# Minibinder variants against a DUF2726 domain-containing protein

Target, a DUF2726 domain-containing protein: MVQLLREALSEAPYRALTCHAQVLLNQVASSTNPALAKDELDFMRNRASCDFVLYFKVGKTPLGVIEVDGGSHDRPEQATRDALKNSILAKSDIPILRLRTIESHIEEKIDGFLAQWASSVANV

Starting binder: PSGRERQRQRFLRDFDAFHGQAAATLYRGEREAVEAARRAGKSEGEVREIREALRVIRESLAALMARMRDMAN

Modelled complex:
């Protein structure tokens, strides 16, 4: 019984947080940040996006970005894009977690959880 | 250690670093909010309310991280 209550509390709404899917990077990091290089600004202007963004619900302060790396991701152009995104987020003090370093079925579970959460937020 | 175990350990390290960085943002925000409240002449009761709200936020983050960490085993 205690374990079931703990599971329900850990599944309870993360009441101070919210999650959105497919968020444009320029909505997460400010393009007015003077530390940003030209290629980083161009990358943001080209509709670069984040798979999932966690926010502090009040005021929508970004807390972190979670990237789900399904499919081919070893191409040089993808590595360049990943590096630009990492650098932009680091300059804004926003941490990024990439799921590519874990087994596919675990990645799919985390993706499914975040997608379901982001979807439920969109219905409110 | 096996390739699967090494991969999982690398993920958990990245995961814990992500949590730590997000938490650092919340701690920085708390310090700024308390300092701003005191500059504005807020009571210690009002400061306590600010700290309590930020504690709820940190607990929400910890609960979320625990949920996702459990999915990774």
């Amino acid at each position: 019984m205690v374990q079931l209550l703990r599971e329900a509390l850990s599944e309870a709404p993360y009441r101070a947080l919210t999650c959105h899917a497919q968020v444009l990077l320029n909505q997460v990091a400010s393009s007015t940040n003077p530390a940003l290089a030209k290629d980083e600004l161009d990358f943001m202007r080209n509709r670069a996006s984040c798979d999932f963004v966690l926010y502090f619900k009040v005021g929508k302060t970004p807390l972190g970005v979670i990237e789900v790396d399904g499919g081919s991701h070893d191409r040089p152009e993808q590595a360049t894009r990943d590096a630009l995104k990492n650098s932009i987020l680091a300059k804004s003090d926003i941490p990024i977690l990439r799921l590519r370093t874990i087994e596919s079925h675990i990645e799919e579970k985390i993706d499914g959880f975040l997608a379901q959460w982001a979807s439920s937020v969109a219905n409110v | 250690p096996s390739g699967r175990e090494r991969q999982r350990q690398r993920f958990l390290r990245d995961f814990d670093a992500f949590h730590g960085q997000a938490a650092a943002t919340l701690y920085r925000g708390e310090r700024e909010a308390v300092e701003a409240a005191r500059r504005a002449g807020k009571s210690e009761g009002e400061v306590r309310e600010i700290r309590e709200a930020l504690r709820v936020i940190r607990e929400s983050l910890a609960a979320l991280m625990a949920r996702m960490r459990d999915m990774a085993n």

All complexes described here are computed models, and every binding outcome is a prediction drawn from them, not a measurement.

## The ends of the binder and the first helix

Changing arginine 67 to tyrosine, late in the binder's second helix, is expected to hurt badly. Arg67 lies against target Tyr14 and Phe113, whereas the variant cannot be placed reliably on the target. A rigid ring may fit poorly where a flexible, charged chain lay. The starting design remains the running best.

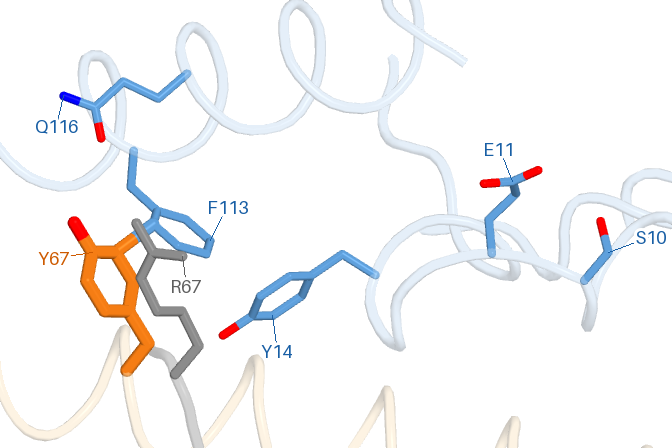
Binder arginine 67 to tyrosine near target Tyr14 and Phe113, with the old side chain gray, the new one orange and target residues blue. Each close-up shows one of several predicted models, with close polar atoms joined by dashes; the discussion ignores those that don't recur across predictions.

Near the start of the first helix, arginine 4 to lysine is expected to make little difference. Arg4 forms a salt bridge with target Glu103, which lysine only grazes despite having the same charge. That bridge seems dispensable, and arginine stays.

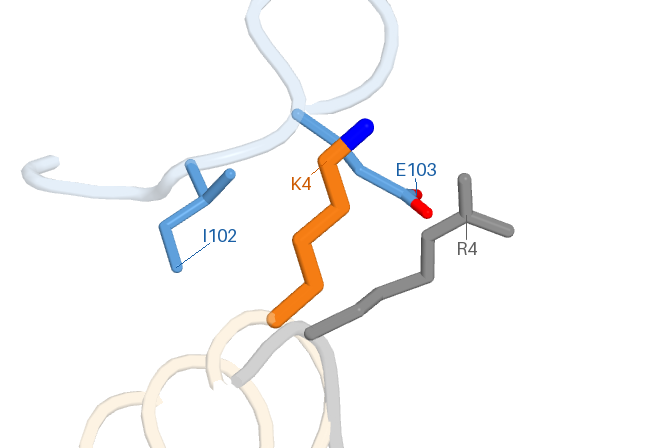
Binder arginine 4 to lysine, beside target Ile102 and Glu103.

A first-helix variant combining arginine 4 to asparagine, glutamine 21 to leucine and threonine 25 to glutamate is expected to hurt severely and is dropped. Beforehand, Arg4 pairs with target Glu103, Gln21 rests on target Pro95, and Thr25 skims target Leu63 and Asp93. No dependable complex emerges afterward. Repulsion between the new glutamate and target Asp93 is plausible, but the three effects cannot be separated.

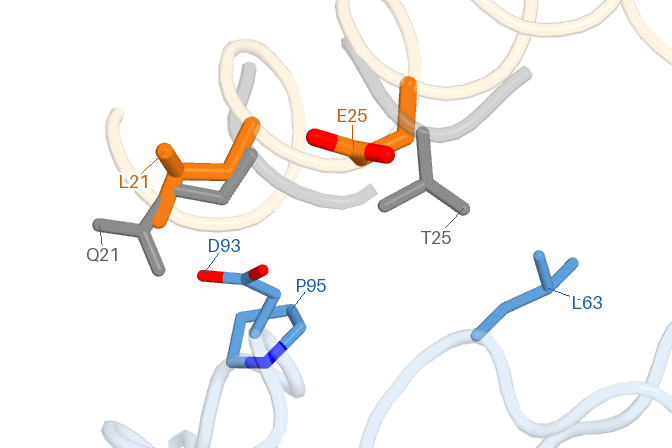
Binder threonine 25 to glutamate and glutamine 21 to leucine, overlaid on the earlier pose near target Leu63, Asp93 and Pro95.

## Along the second helix

Together, glutamine 7 to glycine in the first helix and leucine 54 to tyrosine and isoleucine 57 to tryptophan in the second are expected to help. Binder Trp57 keeps isoleucine's contacts with target Ala16 and Phe56 and extends to target Met1 and Leu5. Nearby, binder Val56 now meets target Leu9, and binder Ser60 meets target Ala16. Binder position 7 gives up most of its contact with target Thr101 and Ile102, while position 54 has no consistent partner before or after.

The larger ring covering more hydrophobic surface is a likely explanation, though no variant isolates it. All three mutations enter the running best.

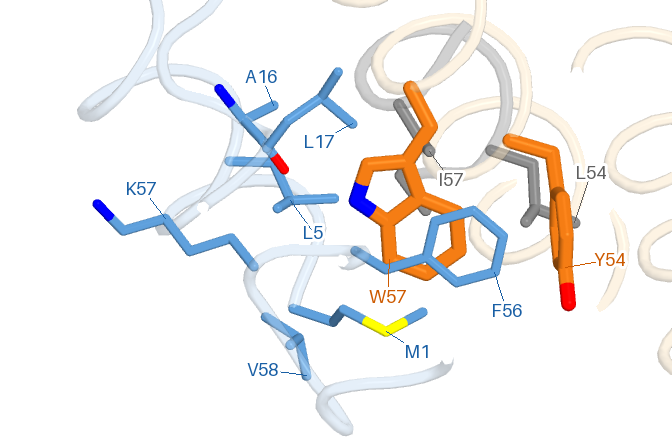
Binder isoleucine 57 to tryptophan and leucine 54 to tyrosine, with target Met1, Leu5, Ala16 and Phe56.

At the far end of the second helix, methionine 71 to glutamate is expected to hurt. Met71 touches target Lys109, Ile110 and Phe113, and glutamate keeps only the first two. A carboxylate is probably costly to desolvate against this largely nonpolar patch, even with a lysine nearby. The mutation is not kept.

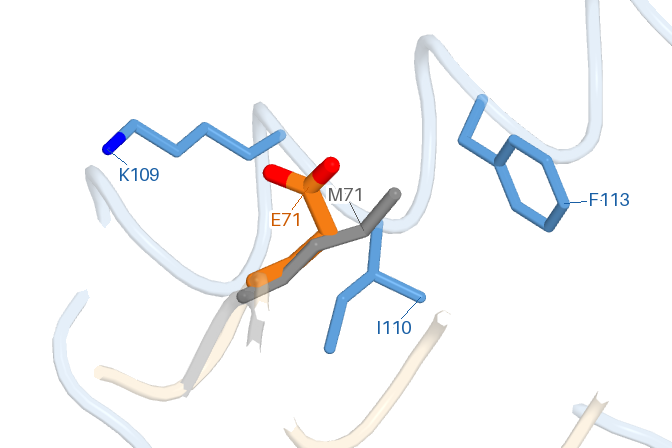
Binder methionine 71 to glutamate, facing target Lys109, Ile110 and Phe113.

Methionine 71 to valine is expected to leave binding about the same. Valine also retains target Lys109 and Ile110 and loses Phe113, which suggests that glutamate's penalty comes from its charge more than from the missing contact. The running best keeps methionine.

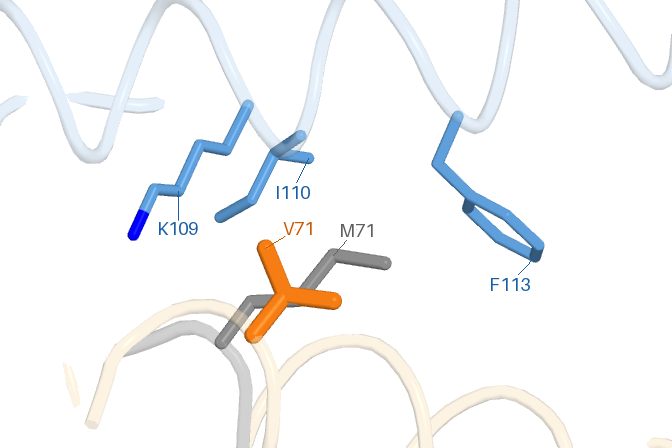
Binder methionine 71 to valine, facing target Lys109, Ile110 and Phe113.

Midway along this helix, glutamate 59 to glycine is expected to be neutral. Glu59 only brushes target Leu9 and Pro13, so there is apparently little to lose when glycine leaves them alone. The mutation is not carried forward.

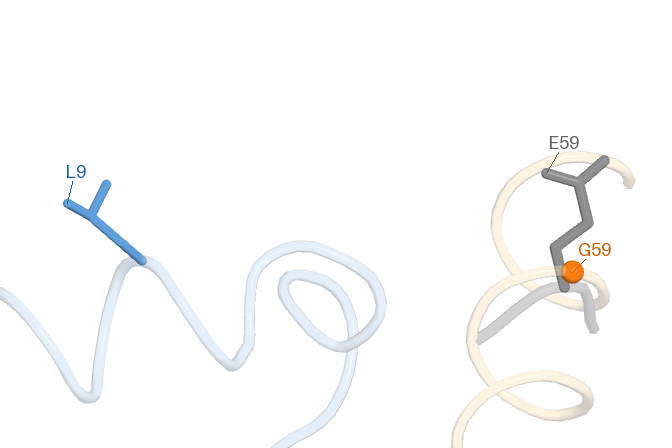
Binder glutamate 59 to glycine, near target Leu9.

## The target's strands and the interface rim

Mutating phenylalanine 18 to valine, in the middle of the first helix, is expected to hurt greatly. The ring sits among target Leu54, Gly64, Ile66, Pro95, Ile96 and Leu97, a hydrophobic surface formed mostly by strands. With valine, the model finds no convincing binding position. The short, branched side chain probably cannot fill this space, and Phe18 stays.

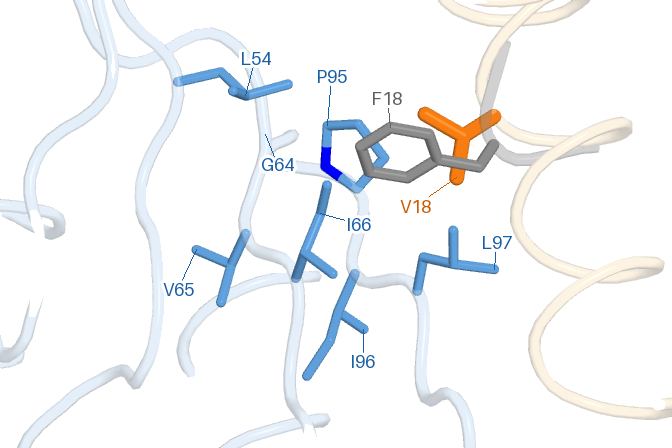
Binder phenylalanine 18 to valine, overlaid on the earlier pose among target Leu54, Gly64, Ile66, Pro95 and Leu97.

Back on the second helix, glutamate 59 to leucine is expected neither to help nor to hurt. The light touch on target Leu9 and Pro13 gives way to no lasting contact, so even a hydrophobic side chain seems to find little to grip here. The running best is unchanged.

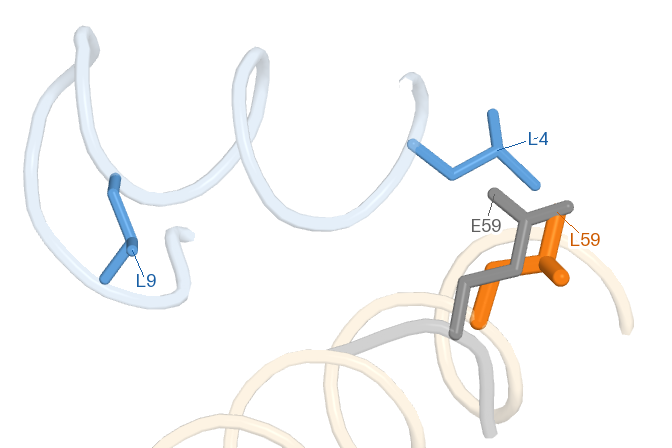
Binder glutamate 59 to leucine, near target Leu4 and Leu9.

In the first helix, phenylalanine 15 to leucine is expected to help. Phe15 presses against target Leu97, which leucine hardly reaches, so the local contact does not explain the gain. Elsewhere, binder Arg4 trades its salt bridge with target Glu103 for a hydrogen bond to that residue's backbone and a contact with target Ser104. Binder Arg8 gains target Ile106, while binder Phe11 leaves target Leu97 and Ile102. The smaller side chain may let the helix settle differently. Leu15 joins the running best.

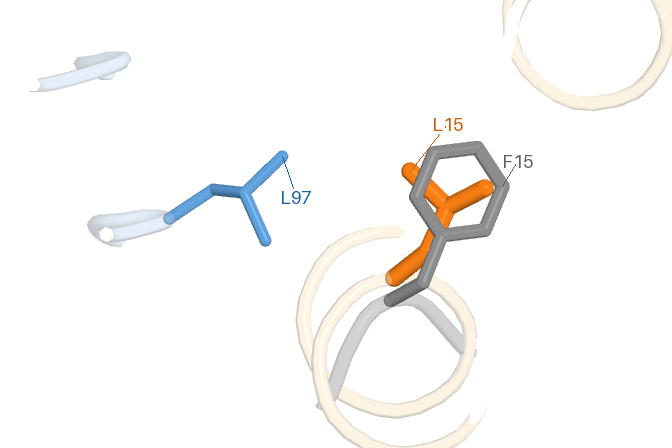
Binder phenylalanine 15 to leucine, beside target Leu97.

Combining phenylalanine 11 to leucine, phenylalanine 18 to glutamine and alanine 22 to glycine is expected to hurt heavily. These residues line one face of the first helix: Phe11 meets target Leu99, Ile106 and Ile110, Phe18 covers the strands, and Ala22 touches target Leu63. The variant has no trustworthy bound model and is discarded. Losing the Phe18 ring could be enough, given the valine result, though the other mutations may contribute.

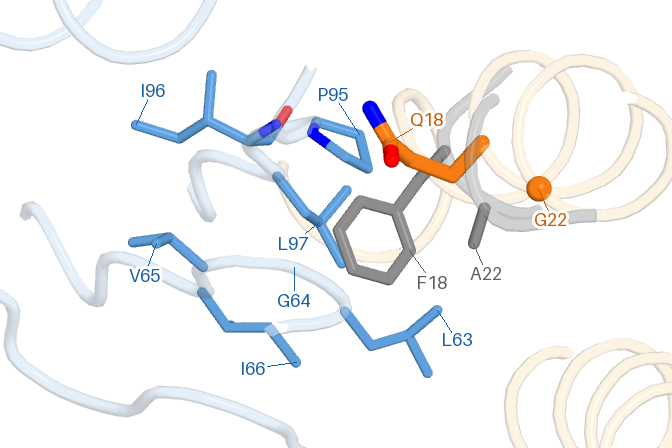
Binder phenylalanine 18 to glutamine and alanine 22 to glycine, overlaid on the earlier pose near target Leu63, Gly64, Pro95 and Leu97.

## Around target Leu99 and Ile110

Alone, phenylalanine 11 to methionine is expected to hurt. Methionine keeps target Leu99 and Ile110, loses Ile106, and adds Leu97 and Glu107. Binder Arg10 gains a salt bridge to target Glu107 but also approaches the like-charged target Arg100, and binder Glu52 loses target Val2. These shifts or methionine's flexibility may account for the cost. Phe11 is retained.

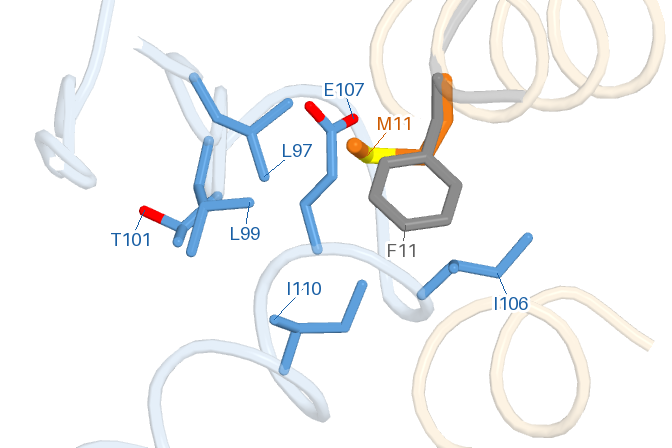
Binder phenylalanine 11 to methionine, among target Leu97, Leu99, Ile106, Glu107 and Ile110.

A variant with aspartate 14 to methionine, arginine 28 to leucine and methionine 68 to glycine is expected to hurt a great deal. On the first helix, Asp14 only skims target Leu97 and Arg98, as Arg28 does target Asp93. On the second, Met68 nestles against target Ile66 and Ile110. Glycine would remove that packing and could loosen the helix, but the variant's placement is too uncertain to confirm this, and no mutation is tested alone. None is kept.

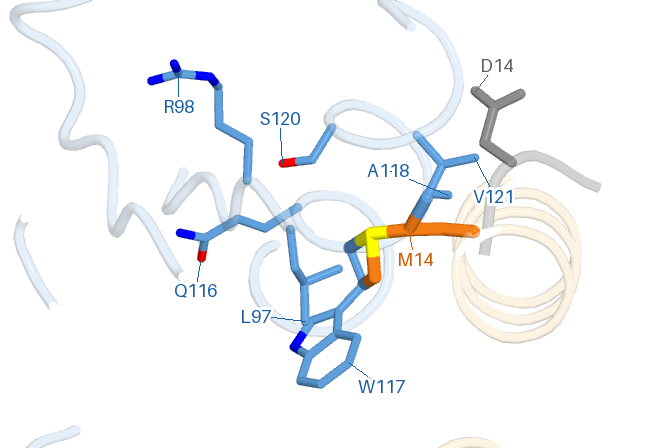
Binder aspartate 14 to methionine, with target residues including Leu97, Arg98 and Trp117.

With phenylalanine 11 to isoleucine, no real change in binding is expected. Isoleucine contacts target Glu107 in place of Leu99, Ile106 and Ile110, while binder Leu15 closes onto target Leu97. An aromatic ring therefore seems optional here, although the contacts do not explain why isoleucine fares better than methionine. The running best stands.

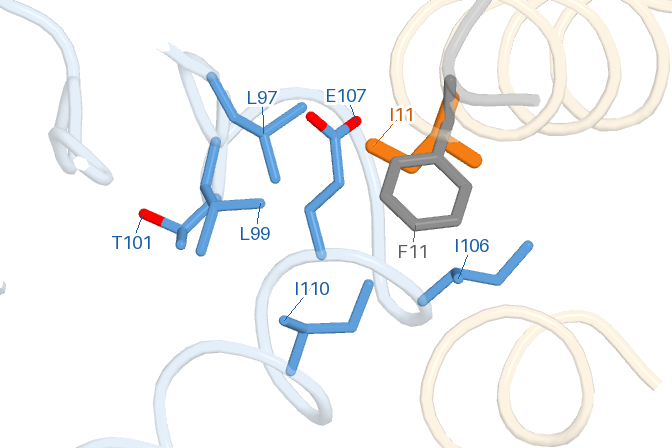
Binder phenylalanine 11 to isoleucine, among target Leu97, Leu99, Ile106, Glu107 and Ile110.

## Around target Ala16 and Phe56

On the second helix, serine 60 to isoleucine, leucine 61 to phenylalanine and alanine 72 to phenylalanine are together expected to hurt sharply. Ser60 hydrogen bonds to the backbone of target Pro13 and Ala16 and fits against target Tyr14 and Leu17. Isoleucine has no hydroxyl and makes only glancing contacts.

Both new rings reach further: Phe61 adds target Leu54 and Leu63 to its Leu17 contact, and Phe72 adds target Ile102 to its Ile106 contact. The binder shifts on the target, however, suggesting that the combined bulk disturbs the fit. The variant is set aside.

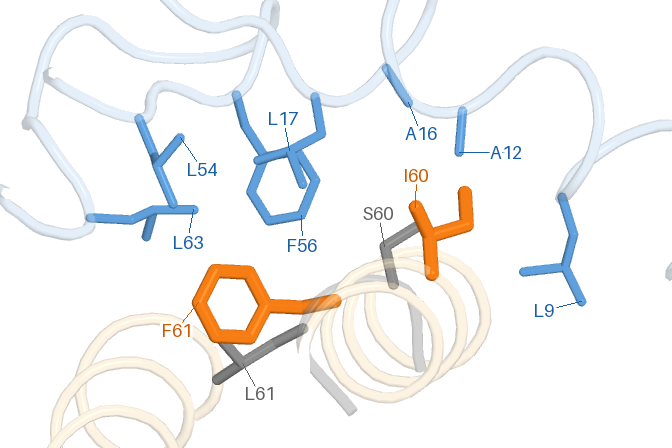
Binder serine 60 to isoleucine and leucine 61 to phenylalanine, with target Ala16, Leu17, Leu54 and Leu63.

Leucine 26 to phenylalanine in the first helix, with glutamate 52 to aspartate and alanine 53 to serine in the second, is expected to hurt. Phe26 keeps target Phe56 and adds target Leu63. The shorter Asp52 loses both the salt bridge to target Arg6 and the contact with target Val2, and Ser53 loses alanine's faint touch on the same target helix. Weaker engagement of that helix may be the cause, but the mutations are not separated, and none is adopted.

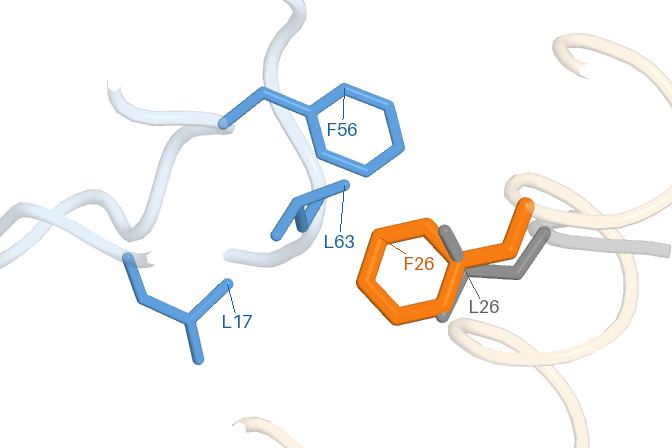
Binder leucine 26 to phenylalanine, near target Leu17, Phe56 and Leu63.

Changing tryptophan 57 to tyrosine is expected to have little effect. Both rings lie against target Leu5, Ala16 and Phe56, and the hydrogen bond to the target backbone moves from Ala16 to Val58. Either aromatic hydrogen-bond donor appears to suit the site. Trp57 stays.

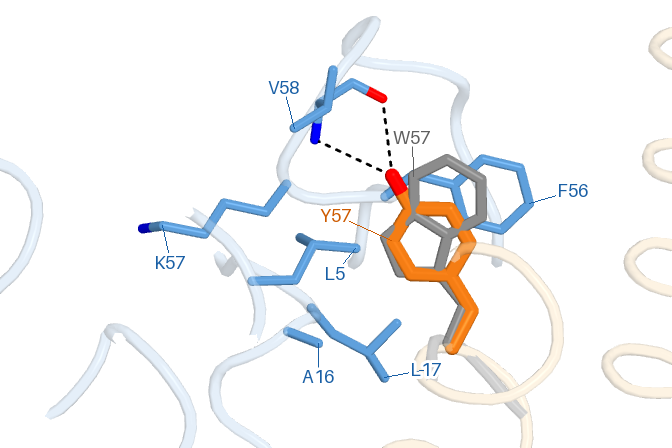
Binder tryptophan 57 to tyrosine, with target Leu5, Ala16, Phe56 and Val58.

## The whole interface

The best design overall carries glutamine 7 to glycine, phenylalanine 15 to leucine, leucine 54 to tyrosine and isoleucine 57 to tryptophan. Its interface is modeled with confidence, and it is predicted to bind far better than the start.

Final binder: PSGRERGRQRFLRDLDAFHGQAAATLYRGEREAVEAARRAGKSEGEVREIREAYRVWRESLAALMARMRDMAN

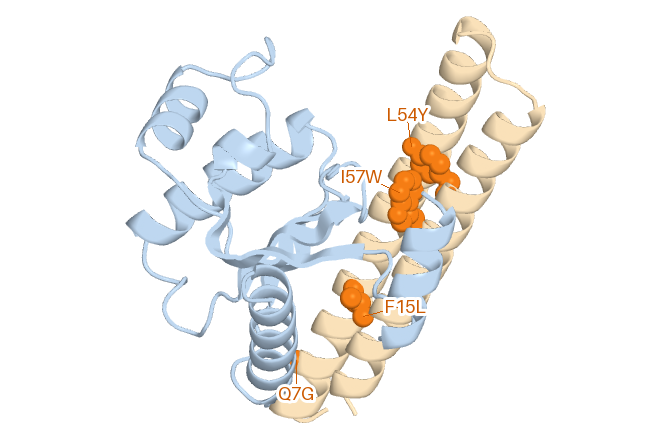
The final complex, with the target pale blue, the binder pale orange and side chains that differ from the start as orange spheres.

The predictions favor two helices covering the target's hydrophobic strands and the surfaces beside them. Single mutations argue most strongly for keeping binder Phe18, a large ring on the strands, and binder Arg67, a long, flexible side chain against target Phe113. Tryptophan or tyrosine suits binder position 57, and leucine is preferred over phenylalanine at 15. Position 11 accepts phenylalanine or isoleucine, and 71 accepts nonpolar methionine or valine. Position 59 is tolerant, and 4 takes arginine or lysine.

Combined mutations give more tentative support to a small hydrogen-bonding serine at binder position 60, a hydrophobic methionine at 68, and a glutamate at 52 long enough to reach target Arg6.

The models disfavor shrinking binder Phe18, placing tyrosine at 67, glutamate at 71 or methionine at 11, and enlarging 60, 61 and 72 together. A side chain that touches more of the target does not necessarily improve predicted binding.